The target is an ester cyclase from Actinomycetota.

Target sequence: MSDYKALVQEMFRAIAAGGDVDAAVDRYLAEDFVEHEEIPGMDNTRDTPRQLFTMMQTAISDFHVDVHDLIQEGDKVVARVSFVGTHTDEFMGIPARGNPVSINAIDVLQFRGDQCVAHWGVMDMADALAQMGAGPPA

Starting nanobody (VHH), numbered sequentially like the target: QVQLQESGGGLVQAGGSLRLSCVASGRIFEDHADVWFRQAPGKERKFVAAIQGKMQFSAESVKGRFTISRDNAKNTVHLQMNSLKPEDTAVYYCHSYDKEEKKEYWGKGTQVTVSS

Every structure and outcome described here is a computed prediction, and none rests on a binding measurement.

## Mutant 1: V35->T

The substitution V35->T in CDR1 is predicted to be neutral. Valine rests against the target's G93, while the similarly sized threonine forms a hydrogen bond to the backbone of target M92. The polar contact seems to be worth about as much as the packing it replaces, and the starting design remains the baseline.

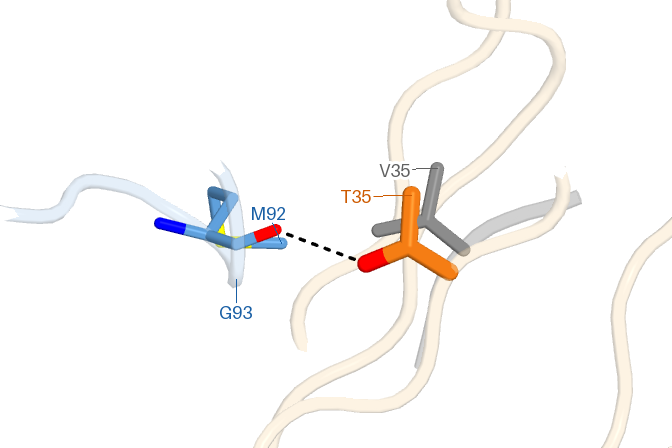
V35->T beside target M92 and G93, with the old side chain gray, the new one orange and target residues blue. Dashes in these pictures mark polar contacts in a single prediction; the text follows the consensus of the predictions, so the two can differ.

## Mutant 2: Y97->K

With Y97->K in CDR3, the nanobody is predicted to bind much more weakly. The tyrosine lies against target E90. Lysine could in principle pair with that glutamate, but the mutant has no reliable modelled pose. A flexible, charged chain is probably a poor replacement for the broad face of the ring, so Y97 stays.

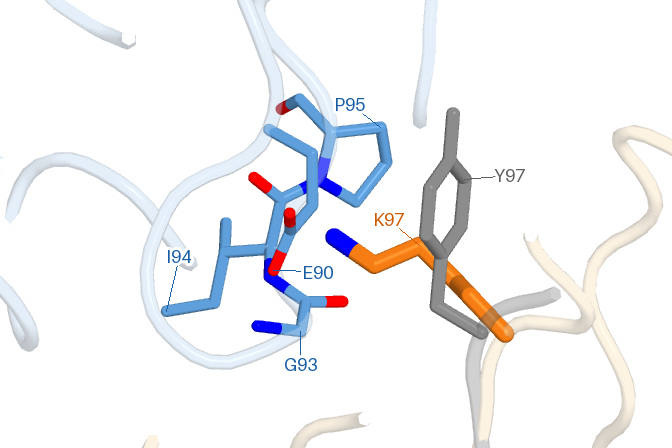
Y97->K laid onto the baseline pose, with target E90, G93, I94 and P95.

## Mutant 3: A33->Y

A33->Y in CDR1 gives a far poorer predicted binder. The alanine methyl group contacts target M92, and with tyrosine in its place the complex cannot be modelled with confidence. The likely cause is a lack of room for a large ring beside that methionine. The baseline is unchanged.

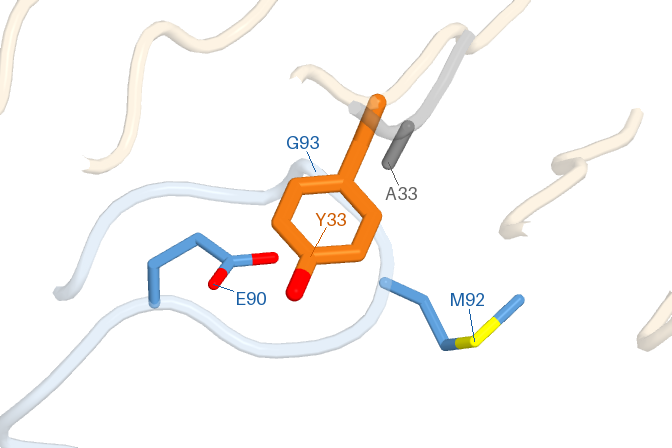
A33->Y with target E90, M92 and G93.

## Mutant 4: E104->R

The charge reversal E104->R in CDR3 is predicted to weaken binding greatly. The glutamate packs against target P95, whereas the arginine mutant finds no dependable placement. The target's own R97 is nearby, so a positive side chain may be repelled where a negative one is welcome. E104 is retained.

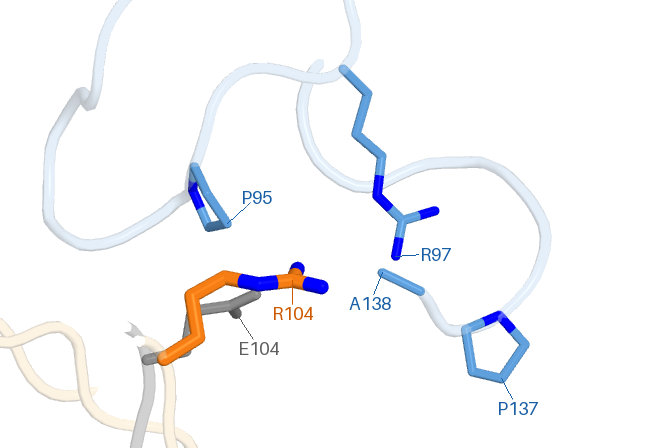
E104->R with target P95, R97, P137 and A138.

## Mutant 5: A33->I, Q52->E, Y97->P

Combining A33->I in CDR1, Q52->E in CDR2 and Y97->P in CDR3 yields a mutant that underperforms in silico. In the baseline, A33 and Q52 contact target M92, and Y97 contacts target E90; the mutant's pose is uncertain. Isoleucine adds bulk, glutamate brings negative charge near E90, and proline removes a ring while restricting the backbone. Any of these could be responsible, and none is kept.

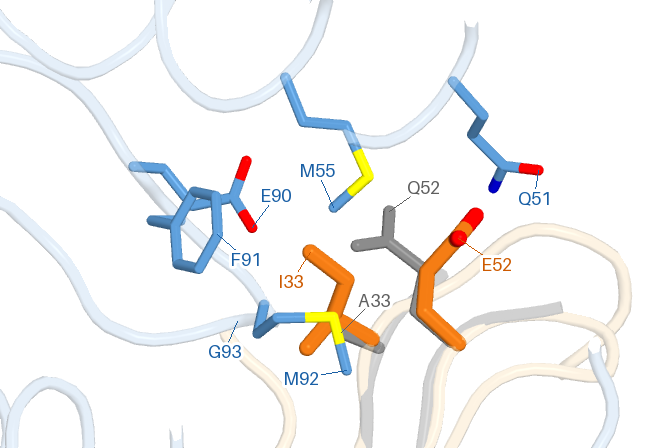
A33->I and Q52->E laid onto the baseline pose, with target Q51, M55 and E90 to G93.

## Mutant 6: Q56->A

Shortening a CDR2 side chain with Q56->A is predicted to strengthen binding. Glutamine packs against target P40, while alanine only grazes it, so added contact does not explain the gain. Perhaps a long polar side chain is awkward to accommodate against this proline-containing loop. The mutant becomes the baseline.

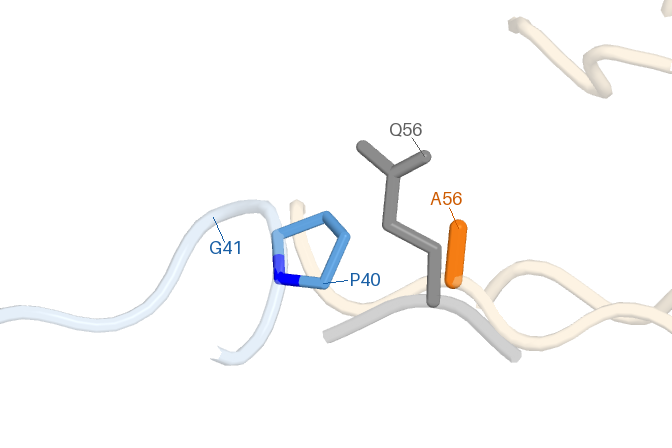
Q56->A with target P40 and G41.

## Mutant 7: S58->Y

S58->Y, also in CDR2, is predicted to be deleterious. Serine makes only marginal contact with target A126, and tyrosine instead lies against target P40. Aromatic rings often pack well on proline, so the contacts leave the loss unexplained. The baseline keeps its serine.

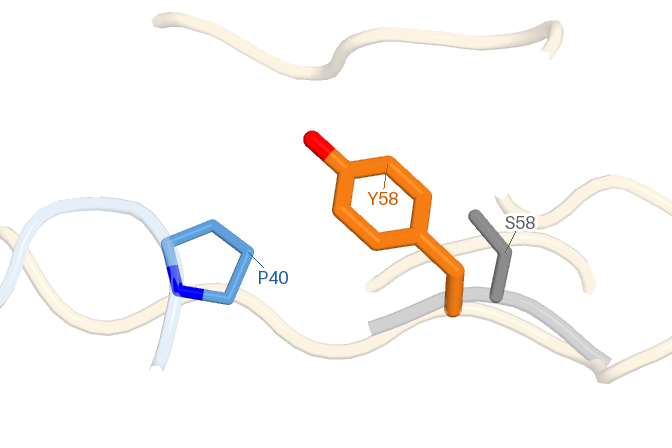
S58->Y with target P40.

## Mutant 8: I51->Y

The CDR2 mutant I51->Y underperforms by a wide margin in silico. Isoleucine hardly reaches target M92, yet replacing it leaves no trustworthy pose. This position usually faces the nanobody's core, so tyrosine may distort CDR2 and displace the neighbors that do contact the target. I51 stays.

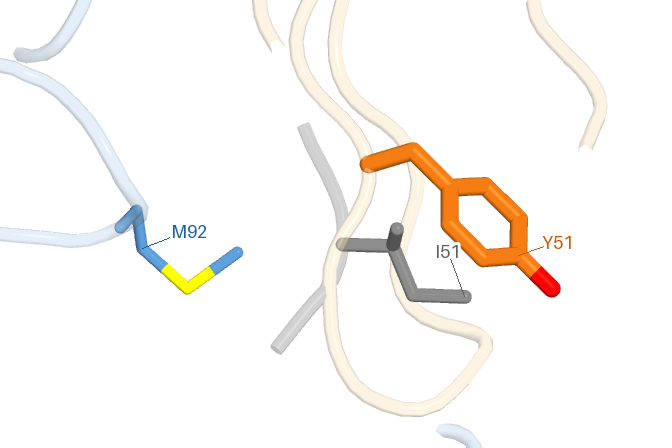
I51->Y with target M92.

## Mutant 9: Q52->R

Predicted binding is essentially unchanged by Q52->R in CDR2. Arginine preserves the glutamine's packing against target M92 and adds a salt bridge to target E90. Elsewhere, the binder's H95 loses its hydrogen bond to the backbone of target G93. The gain and loss may cancel, and the baseline keeps Q52.

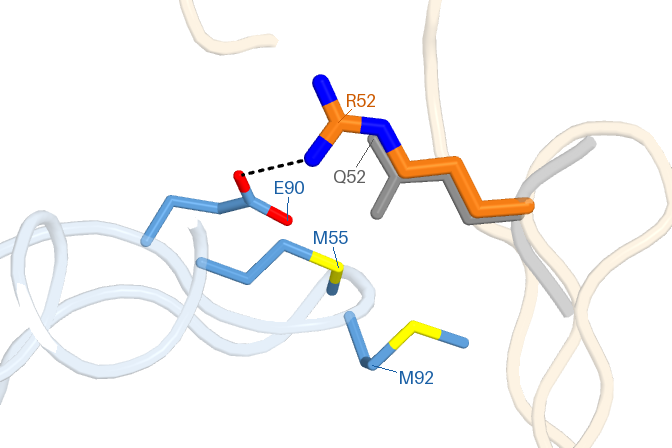
Q52->R with target M55, E90 and M92.

## Mutant 10: H95->Y

H95->Y in CDR3 is predicted to be strongly deleterious. Histidine forms a hydrogen bond to the backbone of target G93, and no convincing complex is obtained with tyrosine. The longer side chain probably cannot offer its polar group at the same spot and may crowd the target loop. The substitution is discarded.

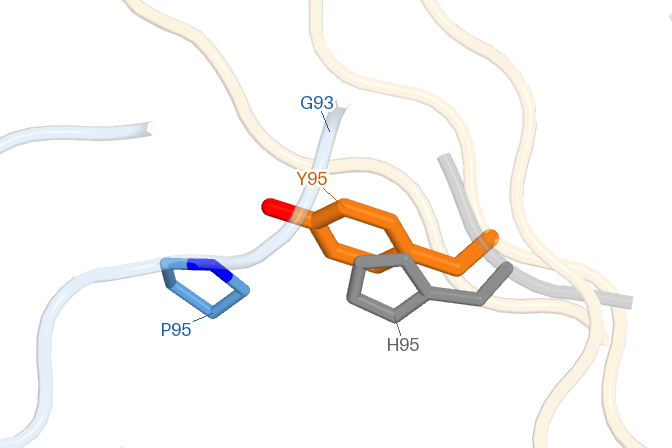
H95->Y with target G93 and P95.

## Mutant 11: A33->T

The nanobody carrying A33->T in CDR1 is predicted to bind far more weakly. Alanine's contact with target M92 gives way to an unresolved pose. Threonine is only modestly larger, but it branches close to the backbone. Together with the tyrosine result, this suggests very little spare space at position 33. The baseline stands.

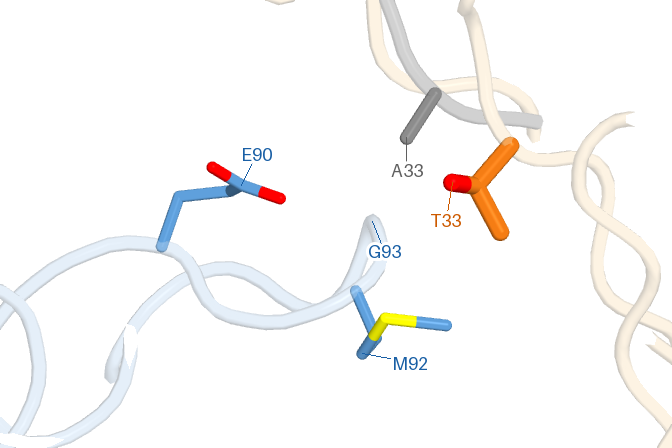
A33->T with target E90, M92 and G93.

## Mutant 12: E104->I

E104->I in CDR3 makes a much poorer predicted binder. In the current baseline, the glutamate packs against target P95, forms a salt bridge with target R97 and makes a hydrogen bond to the backbone of target A138. Isoleucine can supply neither polar interaction, and the mutant cannot be placed reliably. Since arginine also fares badly, the carboxylate itself appears to matter, and E104 is kept.

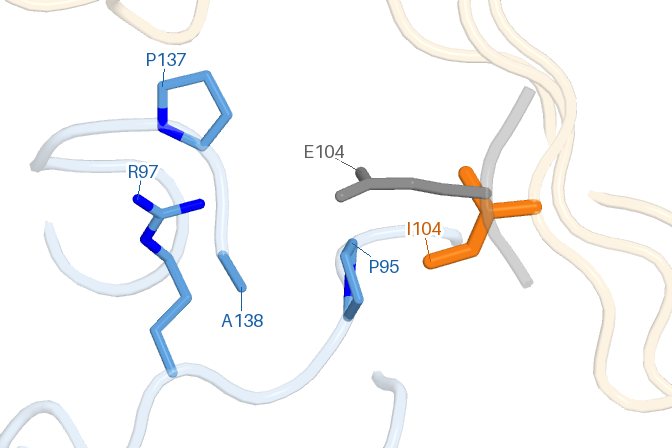
E104->I with target P95, R97, P137 and A138.

## Mutant 13: A33->G, F57->M, S58->Y

The mutant with A33->G in CDR1 and both F57->M and S58->Y in CDR2 outperforms the baseline in silico. Where alanine packs against target M92, glycine only brushes E90, M92 and G93. At binder position 57, phenylalanine contacts target I39, M92, M125 and L129, while the more flexible methionine contacts F91, M92 and M125. Y58 again replaces serine's slight contact with target A126 by packing on P40.

The surrounding interface shifts too. Binder Q52 gains a hydrogen bond to the backbone of target M92, and A56 now packs against target P40 and shares a backbone-to-backbone hydrogen bond with it. Binder K54 loses its contact with target G41, and H95 its bond to target G93.

Making room around M92 may let the nanobody settle differently, but no single substitution can be credited. S58->Y is deleterious alone in the predictions, so it is either helped or outweighed by its partners. All three enter the baseline.

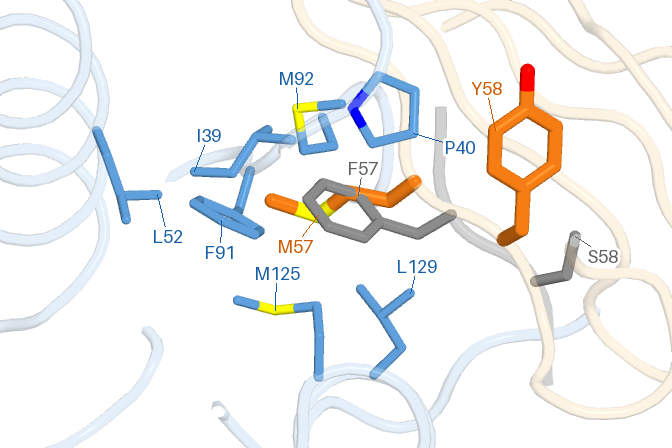
F57->M and S58->Y with target I39, P40, L52, F91, M92, M125 and L129.

## Mutant 14: Q52->R

On this new background, Q52->R is predicted to strengthen binding. Glutamine's hydrogen bond to the backbone of target M92 is lost, but arginine still packs against M92 and adds both packing and a salt bridge with target E90. Binder E104 loses a contact with target P137.

In mutant 9, the same substitution costs the H95 hydrogen bond. That bond is already absent here, which may be why the salt bridge now yields a net gain. R52 is carried forward, showing that a substitution's value depends on its surroundings.

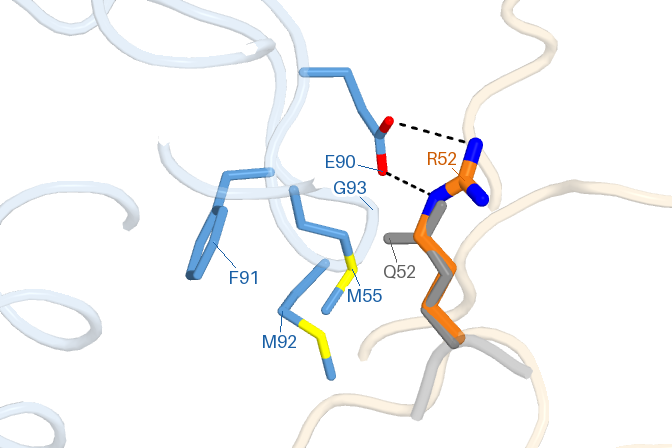
Q52->R with target M55, E90, F91, M92 and G93.

## Mutant 15: D31->N

D31->N in CDR1 is predicted to bind about as tightly as the baseline. Neither aspartate nor asparagine makes a persistent contact with the target, so removing this charge plausibly matters little. D31 remains.

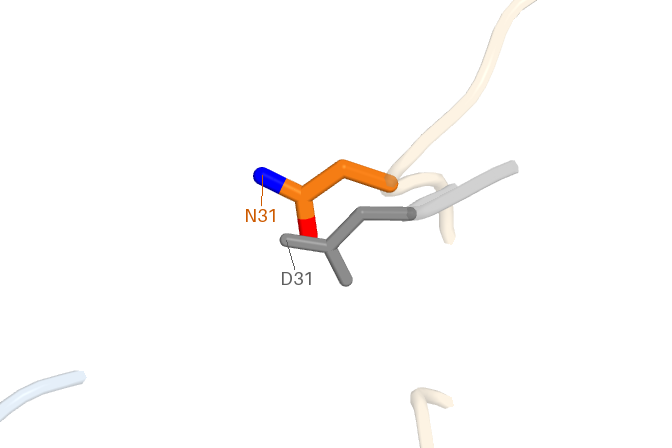
D31->N, with no target residue close enough to be drawn.

## Mutant 16: A56->I, Y58->E, E104->N

Together, A56->I and Y58->E in CDR2 and E104->N in CDR3 are predicted to weaken binding severely. In the baseline, A56 and Y58 both pack against target P40, A56 also bonds to its backbone, and E104 contacts target P95. The mutant has no well-defined pose. Isoleucine may obstruct the close backbone approach, glutamate removes the ring from P40, and asparagine gives up the charge at position 104. These effects cannot be separated, and all three substitutions are dropped.

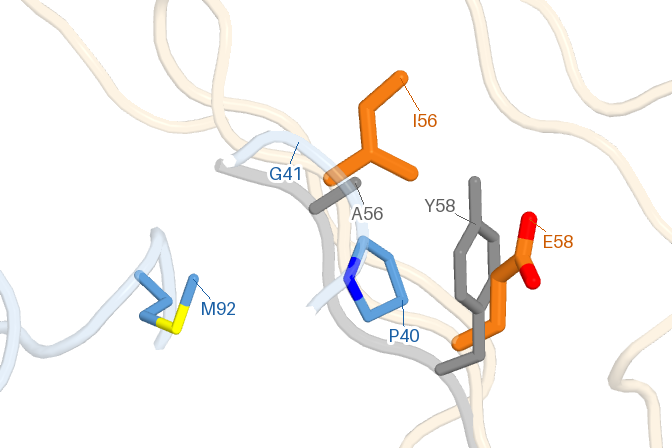
A56->I and Y58->E with target P40, G41 and M92.

## Mutant 17: A50->P, R52->P, Y97->F

A mutant bearing A50->P and R52->P in CDR2 and Y97->F in CDR3 is predicted to bind much more weakly. The original residues all grip one target loop: A50 contacts M92, R52 contacts M92 and pairs with E90, and Y97 lies against E90, G93 and P95. No credible pose survives the change. Two prolines could deform CDR2, and one removes the salt bridge, so the result says little about the conservative Y97->F. The baseline is unaltered.

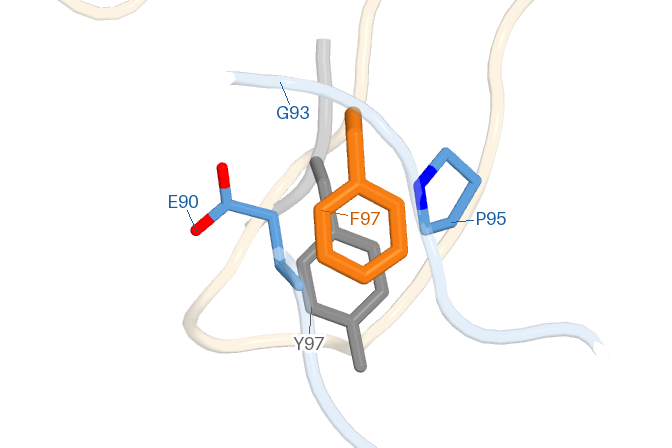
Y97->F with target E90, G93 and P95.

## Mutant 18: I28->N

With I28->N in CDR1, the nanobody is predicted to bind more tightly. Neither residue has a lasting contact with the target, and the only interface change is the loss of the salt bridge between binder K99 and target E90. The contacts do not account for the improvement, although an indirect effect on CDR1 is possible. N28 is adopted.

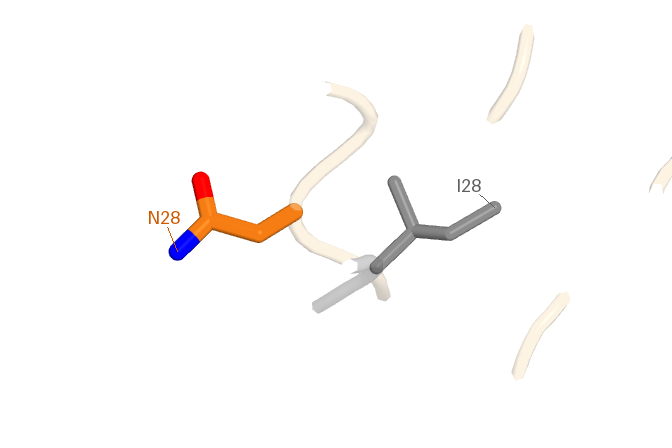
I28->N, with no target residue near enough to be shown.

## The resulting design

The best design is mutant 18, which carries I28->N, A33->G, Q52->R, Q56->A, F57->M and S58->Y. Its interface is modelled with confidence, and it is a far better predicted binder than the starting nanobody.

Final sequence: QVQLQESGGGLVQAGGSLRLSCVASGRNFEDHGDVWFRQAPGKERKFVAAIRGKMAMYAESVKGRFTISRDNAKNTVHLQMNSLKPEDTAVYYCHSYDKEEKKEYWGKGTQVTVSS

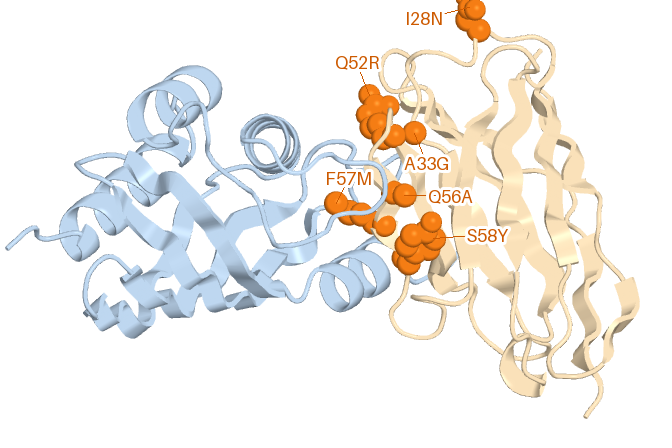
The final complex, with the target pale blue, the binder pale orange and side chains that differ from the start as orange spheres.

## What the target asks of a binder

The predictions favor a close fit around the target loop from E90 to P95, centered on M92. Binder A50, R52, M55 and M57 surround that methionine, with V35 against target G93 and Y97 against E90 and P95. Position 33 is best kept as small as alanine or glycine. Arginine at 52 can pair with target E90, though its predicted benefit depends on the background.

Nonpolar side chains cover the adjoining surface. Binder M55 reaches target I39, M42, Q51, L52 and M55, while M57 contacts F91, M125 and L129. Framework residues F47, F37 and W106 lie against target I94 and L129, G133, and P137, respectively. Of these binder positions only 57 is varied, so support for the others comes from contacts alone.

At target P40, the predictions favor a small residue at binder position 56, which appears to allow the backbones to meet. Tyrosine at 58 belongs to an improved design only alongside G33 and M57. Near target P95, R97 and A138, glutamate is preferred at binder position 104.

The changes to avoid are added bulk at 33, tyrosine at 51 or 95, lysine at 97, loss of the carboxylate at 104 and, less certainly, prolines in CDR2. An extra contact alone does not ensure tighter predicted binding; it has to suit the rest of the interface.